Mutating a minibinder against a Nocardioides MarR regulator

The target was a MarR family winged helix-turn-helix transcriptional regulator from Nocardioides: MDDATPLESATEDLVVQAARLVRAVRRLEGDLPAAGLRTLSVLDEHGAVTVTRLAELDRTSQPAASALVKGLVERGWVATRPDPADGRGRLVETTEVGRTLLRDVRRRNARVLADRLSPGDAPRVEDAVRLLREVLSHDLGHDLSHELGHELGHDLARPEEGPA

The starting design was a 91-residue minibinder: GRVRIDFDFDRPDVDADDVTFDQADAVFDAVDDLEEYYLVYDGGEGPPYTSEERALLIDAALQYAAENGGEVTAEELRAISDNLLEYLRRR

Modelled complex:
């Protein structure tokens, strides 16, 4: 059993505190649909994708993803359009209304969190953001954030994600 | 576990037309709570299931919620998850 190095211990705590932060932010969102907002965030990051790809990105089933998409379309936050690369497929993407909602929610959450800090804390927050970006770009970029293939396009998915 | 869930994992055949947005959102919210538990409290290693197993869990939770008044708690979801993994990994 390996003892944790000081760096490993600190990053372990980073994960715990990040999870707590995400939980706290969810409470700020109140009665807004949390999974719906997450789906909007995924689409904002990845662009237009099929429902199948969205289910993979959300790590869920197609029925659940389809239900979320239907409700988001009814709300006007998401739209579908024909997939030009696959004549039978449809792409799901955010609308301007959906993008505006996501930005407004993020701004409101940020304001509430910033109120717990002092203006002089801005450099510390910037350092934390920089650290998180470095960690996420180095390791998780290879862990196939979108598809192996931001370089390869086309719903190319690695077959090795399956259960053991 | 604390909650015993008997569920037929060979037959969670959820029809997208029968799932409402509110049901899906509630199940995802319970899954988020459960996954937070694994990250914060249960050793910090994260959920014990793969992405494909997670998708099966969500379908099982949707079926369970439909049979039990439309809701599932994080505790119930954990029981479903434990039973699902036991089922899948003994086969």
């Amino acid at each position: 059993m390996d003892d944790a190095t000081p760096l490993e211990s600190a990053t372990e705590d980073l994960v715990v505190q990040a999870a707590r932060l995400v939980r706290a932010v969810r409470r700020l969102e109140g009665d807004l649909p949390a999974a719906g907002l997450r789906t909007l965030s995924v689409l904002d990051e990845h662009g237009a994708v099929t429902v199948t790809r969205l289910a993979e990105l959300d790590r869920t089933s197609q029925p659940a993803a389809s239900a979320l998409v239907k409700g988001l379309v009814e709300r006007g936050w998401v739209a579908t359009r024909p997939d030009p690369a696959d004549g039978r497929g449809r792409l799901v993407e955010t609308t301007e209304v959906g993008r505006t909602l996501l930005r407004d929610v993020r701004r409101r959450n940020a304001r509430v969190l910033a109120d717990r800090l002092s203006p002089g804390d801005a450099p510390r927050v910037e350092d934390a953001v920089r650290l998180l970006r470095e960690v996420l770009s180095h390791d998780l970029g290879h862990d196939l954030s979108h598809e192996l293939g931001h370089e390869l396009g086309h719903d190319l998915a690695r077959p090795e994600e399956g259960p053991a | 576990g604390r909650v015993r869930i008997d569920f037929d994992f060979d037959r969670p055949d959820v029809d997208a037309d029968d799932v409402t947005f509110d049901q899906a959102d509630a199940v995802f919210d319970a899954v988020d709570d459960l996954e937070e538990y694994y990250l914060v409290y249960d050793g910090g290693e994260g959920p014990p299931y793969t992405s494909e197993e997670r998708a099966l869990l969500i379908d099982a939770a949707l079926q369970y919620a439909a049979e039990n008044g439309g809701e599932v708690t994080a505790e119930e979801l954990r029981a479903i998850s434990d039973n699902l993994l036991e089922y899948l990994r003994r086969r």

The site combined a largely nonpolar patch, including target P33, A35, P63, A64, A67 and L68, with several arginines, among them R23, R26, R38 and R59. The binder's first helix spanned both regions, its second lay against target residues R59 to A64, and a loop reached target P63 and A67.

All structures and binding outcomes here were computed, not measured. Each step mutated the parent sequence, meaning the best binder up to that point.

In step 1, A16I with A24Y was predicted to be neutral for binding. Loop position 16 still rested on target P63. In the first helix, A24 had touched only target L68, whereas tyrosine also reached A35, A64 and A67 and hydrogen-bonded to the A64 backbone. However, the binder shifted and its V19, D25 and F28 lost contacts, perhaps cancelling the gains. Neither mutation was kept.

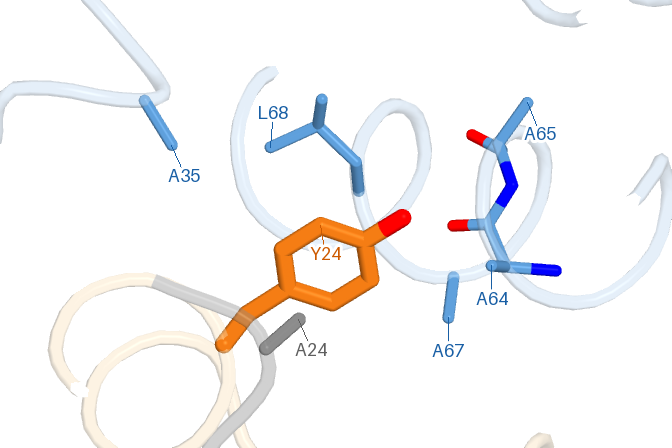
A24Y near target A35, A64, A67 and L68, with the old side chain gray, the new one orange and target residues blue. Each close-up shows one of several predicted models, with close polar atoms joined by dashes; a bond that most other predictions lack is treated as absent in the text.

In step 2, the model suggested that L39M probably did not alter affinity. The first-helix leucine had sat against target A19, while the more flexible methionine only grazed V15, V16 and A19. Leucine stayed.

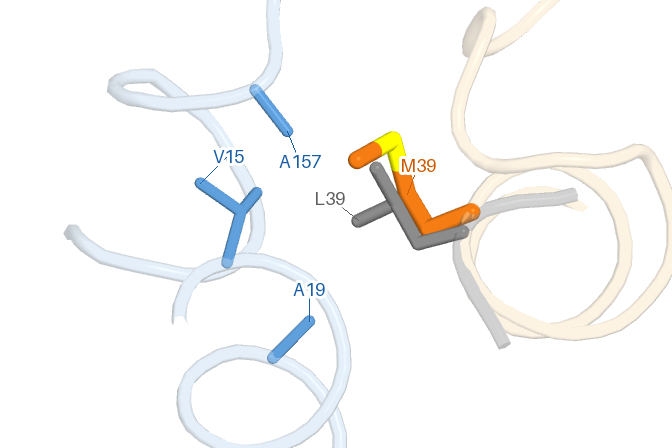
L39M near target V15 and A19.

For I58Q, in step 3, the model expected binding to fall. Both side chains met target T60 from the second helix, but a polar amide may have suited that spot less than a hydrocarbon did. Binder D32 also lost its salt bridge to target R26, and binder R54 its hydrogen bond to the target D58 backbone. The mutation was dropped.

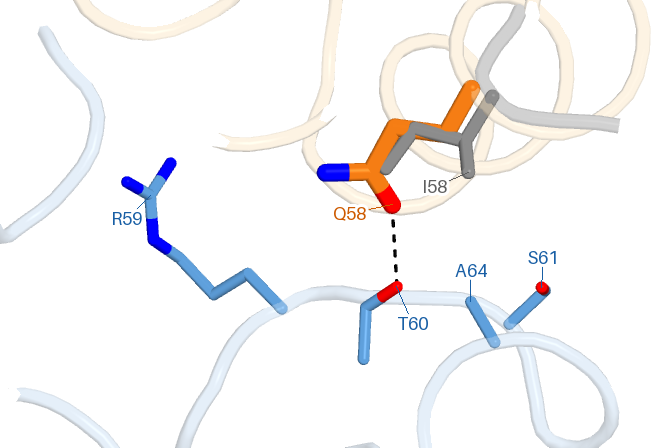
I58Q near target R59, T60, S61 and A64.

Introduced into the parent sequence in step 4, S51N produced a predicted gain in binding. The second-helix serine had scarcely reached target R59. The longer asparagine lay against it and formed a hydrogen bond, which plausibly outweighed the lost contact between binder L39 and target A19. S51N was carried forward.

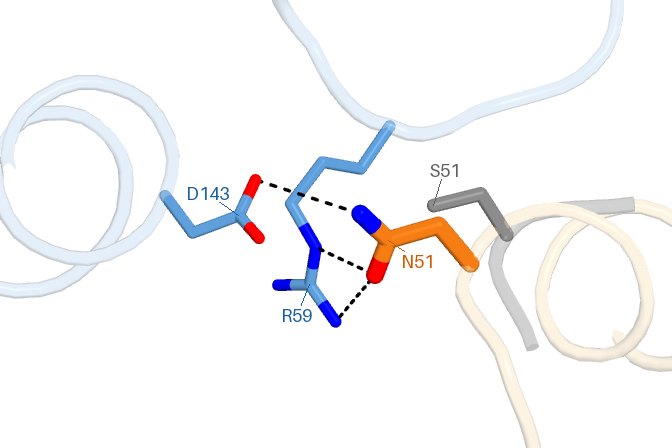
S51N near target R59.

In step 5, the computed verdict on D29E with R54A was greatly reduced binding. First-helix D29, then salt-bridged to target R23, became a glutamate that only brushed R26. Second-helix R54, despite nearby positive charges, had leaned on target R59 and hydrogen-bonded to its backbone, while alanine made no lasting contact. The binder shifted, and its D22 lost a salt bridge to target R75. Neither mutation could be blamed alone, and both were discarded.

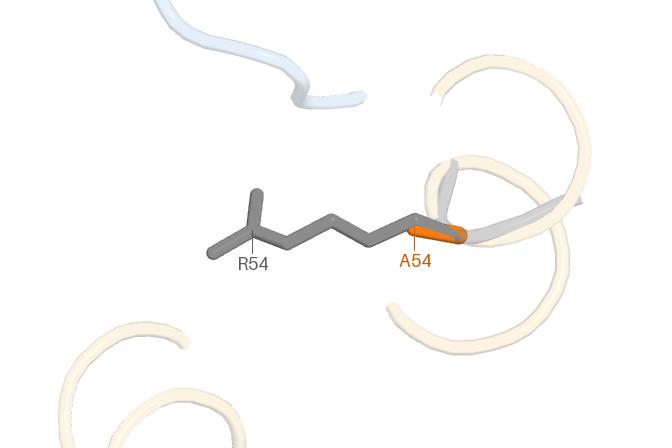
R54A, with the old binder laid onto the new pose and no target residue close enough to draw.

With F28V, in step 6, the predicted affinity rose. This first-helix phenylalanine had touched target A35, T60, A64 and L68, and valine kept only the first two. Binder F21 and D59 gained contacts with target G36 and P63, respectively, although others were lost. The smaller side chain may have let its neighbors settle more comfortably. F28V joined the parent sequence.

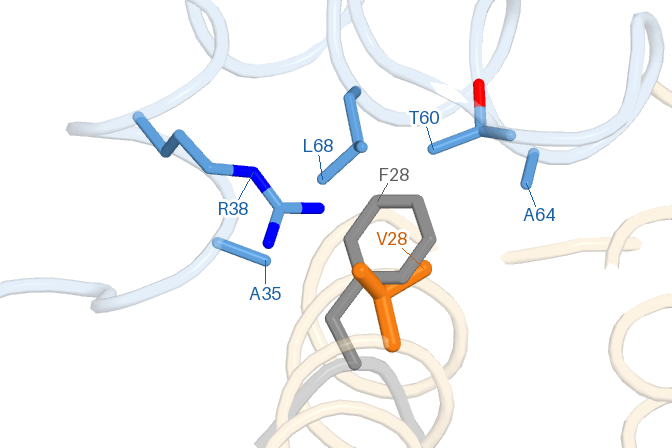
F28V near target A35, T60, A64 and L68.

In step 7, F21M was neutral for modelled binding. Methionine preserved this first-helix position's contacts with target P33, L68, G71 and L72, while giving up G36 and R75. A sizable nonpolar side chain apparently sufficed without a ring, but F21 remained.

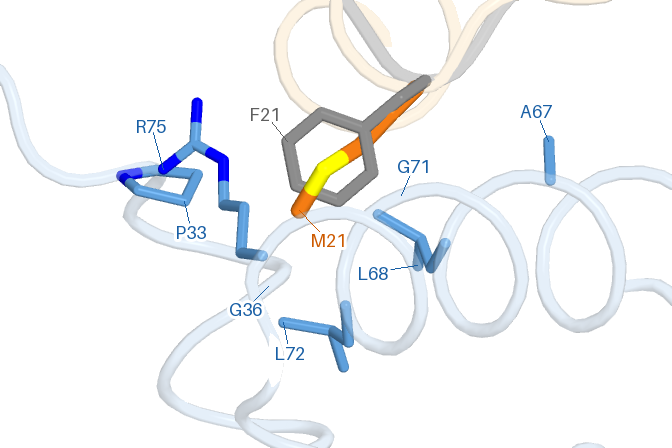
F21M near target P33, L68, G71 and L72.

Per the model, A16S with E35Q in step 8 probably left affinity unchanged. Serine touched target P63 as alanine had. In the first helix, uncharged Q35 gave up the salt bridge from E35 to target R59, suggesting that this pairing was dispensable. Neither mutation was adopted.

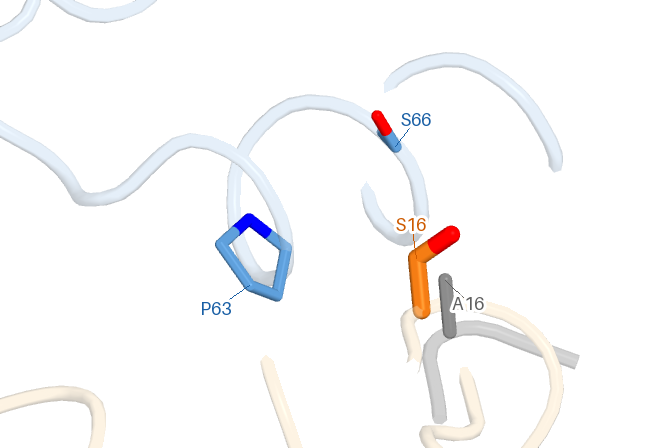
A16S near target P63 and S66.

For E36Y with V40I, in step 9, binding was expected to rise. On the first helix, tyrosine traded a salt bridge to target R23 for broader packing across A19, V22 and R23, while isoleucine added target A19 to the existing R20 contact. Backbone hydrogen bonds also appeared from binder D29 to target R26 and from binder Y49 to target R59. Fuller coverage of the target helix may explain the gain, though neither mutation was tested alone. Both were kept.

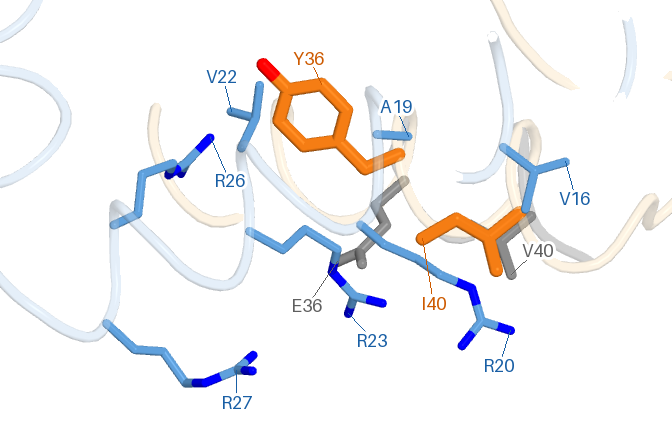
E36Y and V40I near target A19, R20, V22 and R23.

Placed in the parent sequence in step 10, V28D produced a loss in predicted binding. Aspartate kept target A35 and formed a salt bridge with R38, but left T60. The binder moved, and its Y36 and L39 parted from target V22 and A19, respectively. A charge in these fairly nonpolar surroundings probably cost more than the salt bridge repaid. Valine stayed.

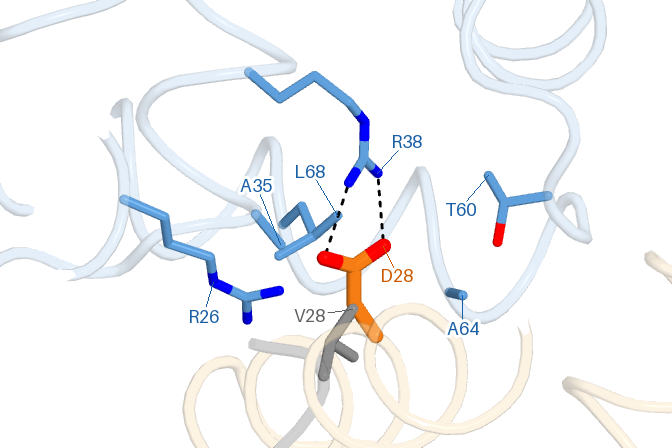
V28D near target A35, R38 and T60.

In step 11, the model's verdict on Y36D was unchanged binding. Aspartate lost target A19 and V22, still touched R23 and gained a salt bridge to R26. Here charge pairing seemed able to replace aromatic packing. The parent sequence retained Y36.

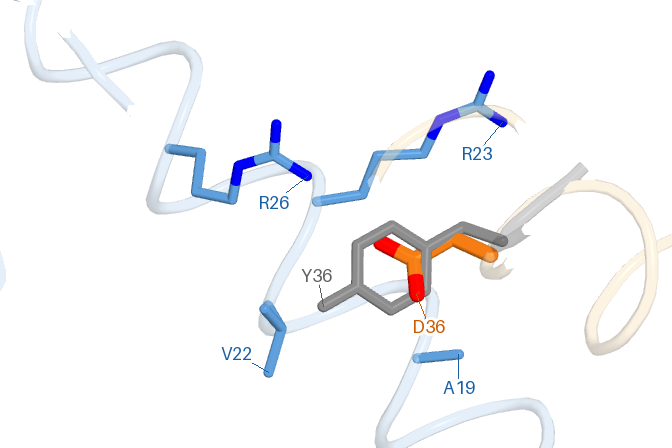
Y36D near target A19, V22, R23 and R26.

With L62I, in step 12, the computed affinity stayed where it was. Both isomers merely skimmed target A64 from the second helix, so there was probably little to gain or lose. Leucine was retained.

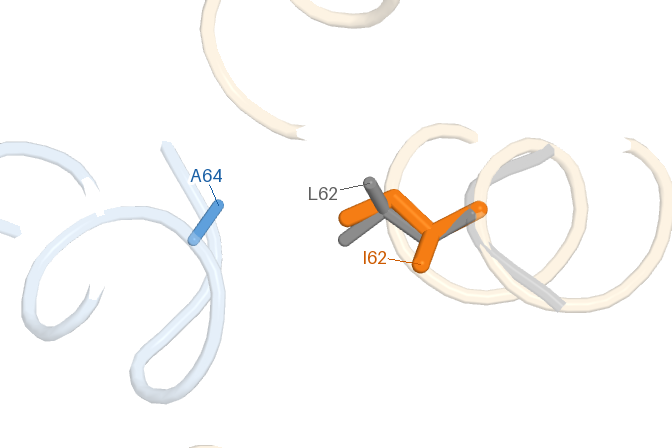
L62I near target A64.

In step 13, A24I was predicted to be unfavorable for binding. Isoleucine added target A67 to alanine's contacts with A64 and L68, but binder V28 lost target T60 and binder D59 lost target P63. Since tyrosine had been tolerated in an earlier parent sequence, alongside A16I, branching near the backbone may have mattered more than size. Alanine stayed.

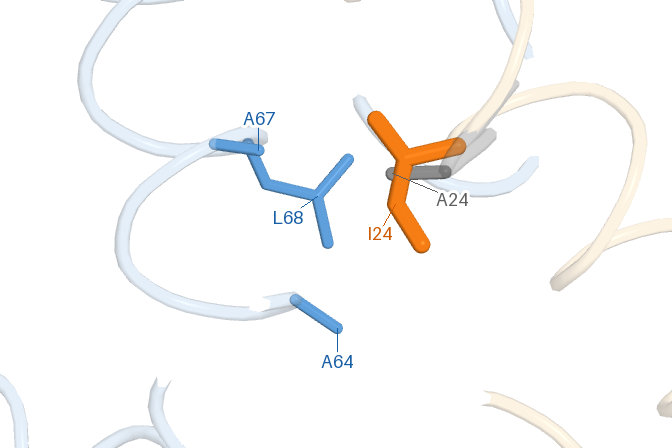
A24I near target A64, A67 and L68.

According to the model, V28P in step 14 probably lowered affinity. Valine's packing against target A35 and T60 gave way to glancing contacts with these and R38. The pose shifted, and binder D29, Y36 and L39 each lost an interaction, though others formed. Proline lacks a backbone amide hydrogen and may have distorted the first helix. It was rejected.

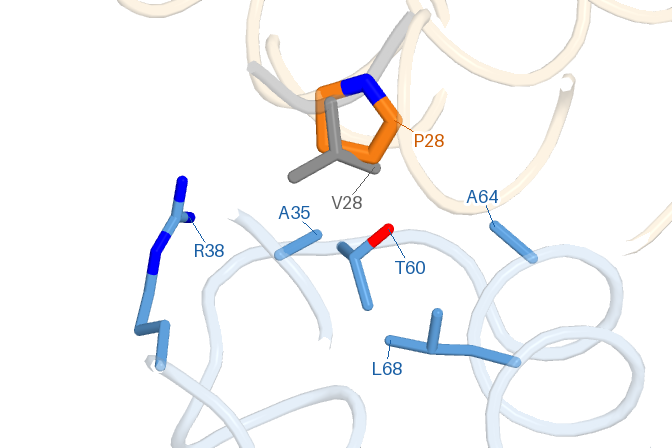
V28P near target A35, R38 and T60.

For A16E with F21D, in step 15, the model expected binding to fall. Glutamate kept target P63 and added a hydrogen bond to S66. Aspartate, however, lost the ring's contacts with target P33, L68, L72 and R75, keeping only G71 and sitting near the like-charged target E74. Uncovering that nonpolar patch seemed the likelier cause, but the mutations were not separated. Neither was kept.

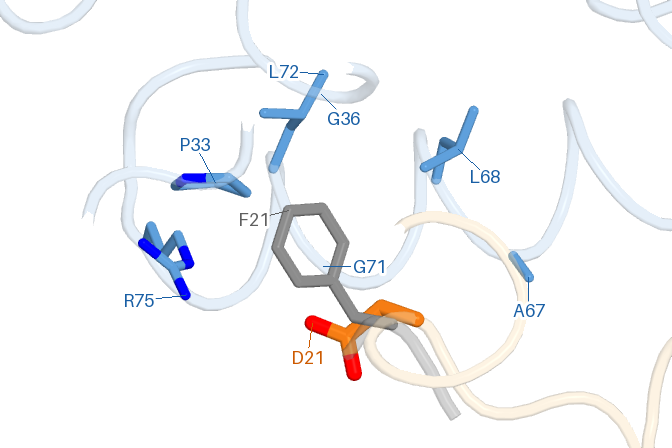
F21D near target P33, L68, G71, L72 and R75.

The best design carried F28V, E36Y, V40I and S51N, and was predicted to bind far better than the start, with a confidently modelled interface: GRVRIDFDFDRPDVDADDVTFDQADAVVDAVDDLEYYYLIYDGGEGPPYTNEERALLIDAALQYAAENGGEVTAEELRAISDNLLEYLRRR

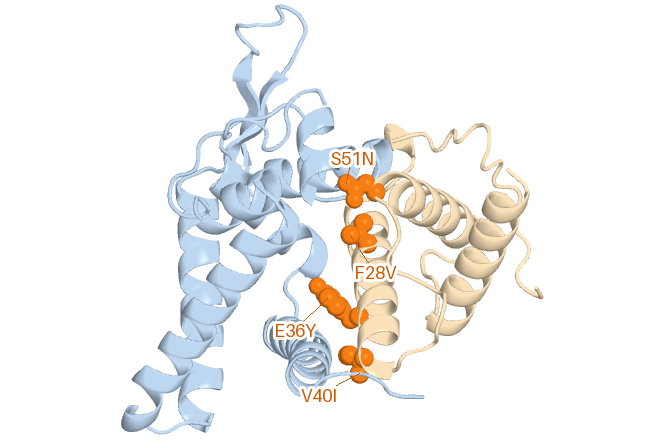
The final complex, with the target pale blue, the binder pale orange and the mutated side chains as orange spheres.

Overall, the predictions favored nonpolar side chains fitted to the target patch around A35 and L68: phenylalanine or methionine at binder position 21, alanine at 24 and a compact valine at 28. Binder D25 hydrogen-bonded to the target backbone from A34 to G36, while binder D29, D32 and D33 paired with target arginines, although none of these aspartates was tested alone. Against target A19 to R26, the favored combination was isoleucine at binder position 40 with tyrosine or aspartate at 36. Around target R59 and T60, it was a hydrogen-bonding N51, a nonpolar I58 and possibly R54 on the binder.

Binder positions 16, 35, 39 and 62 tolerated modest changes. The predictions argued against phenylalanine, aspartate or proline at 28, isoleucine at 24, glutamine at 58, A16E with F21D and, most strongly, D29E with R54A. They also suggested judging each new contact by what it cost the rest of the interface.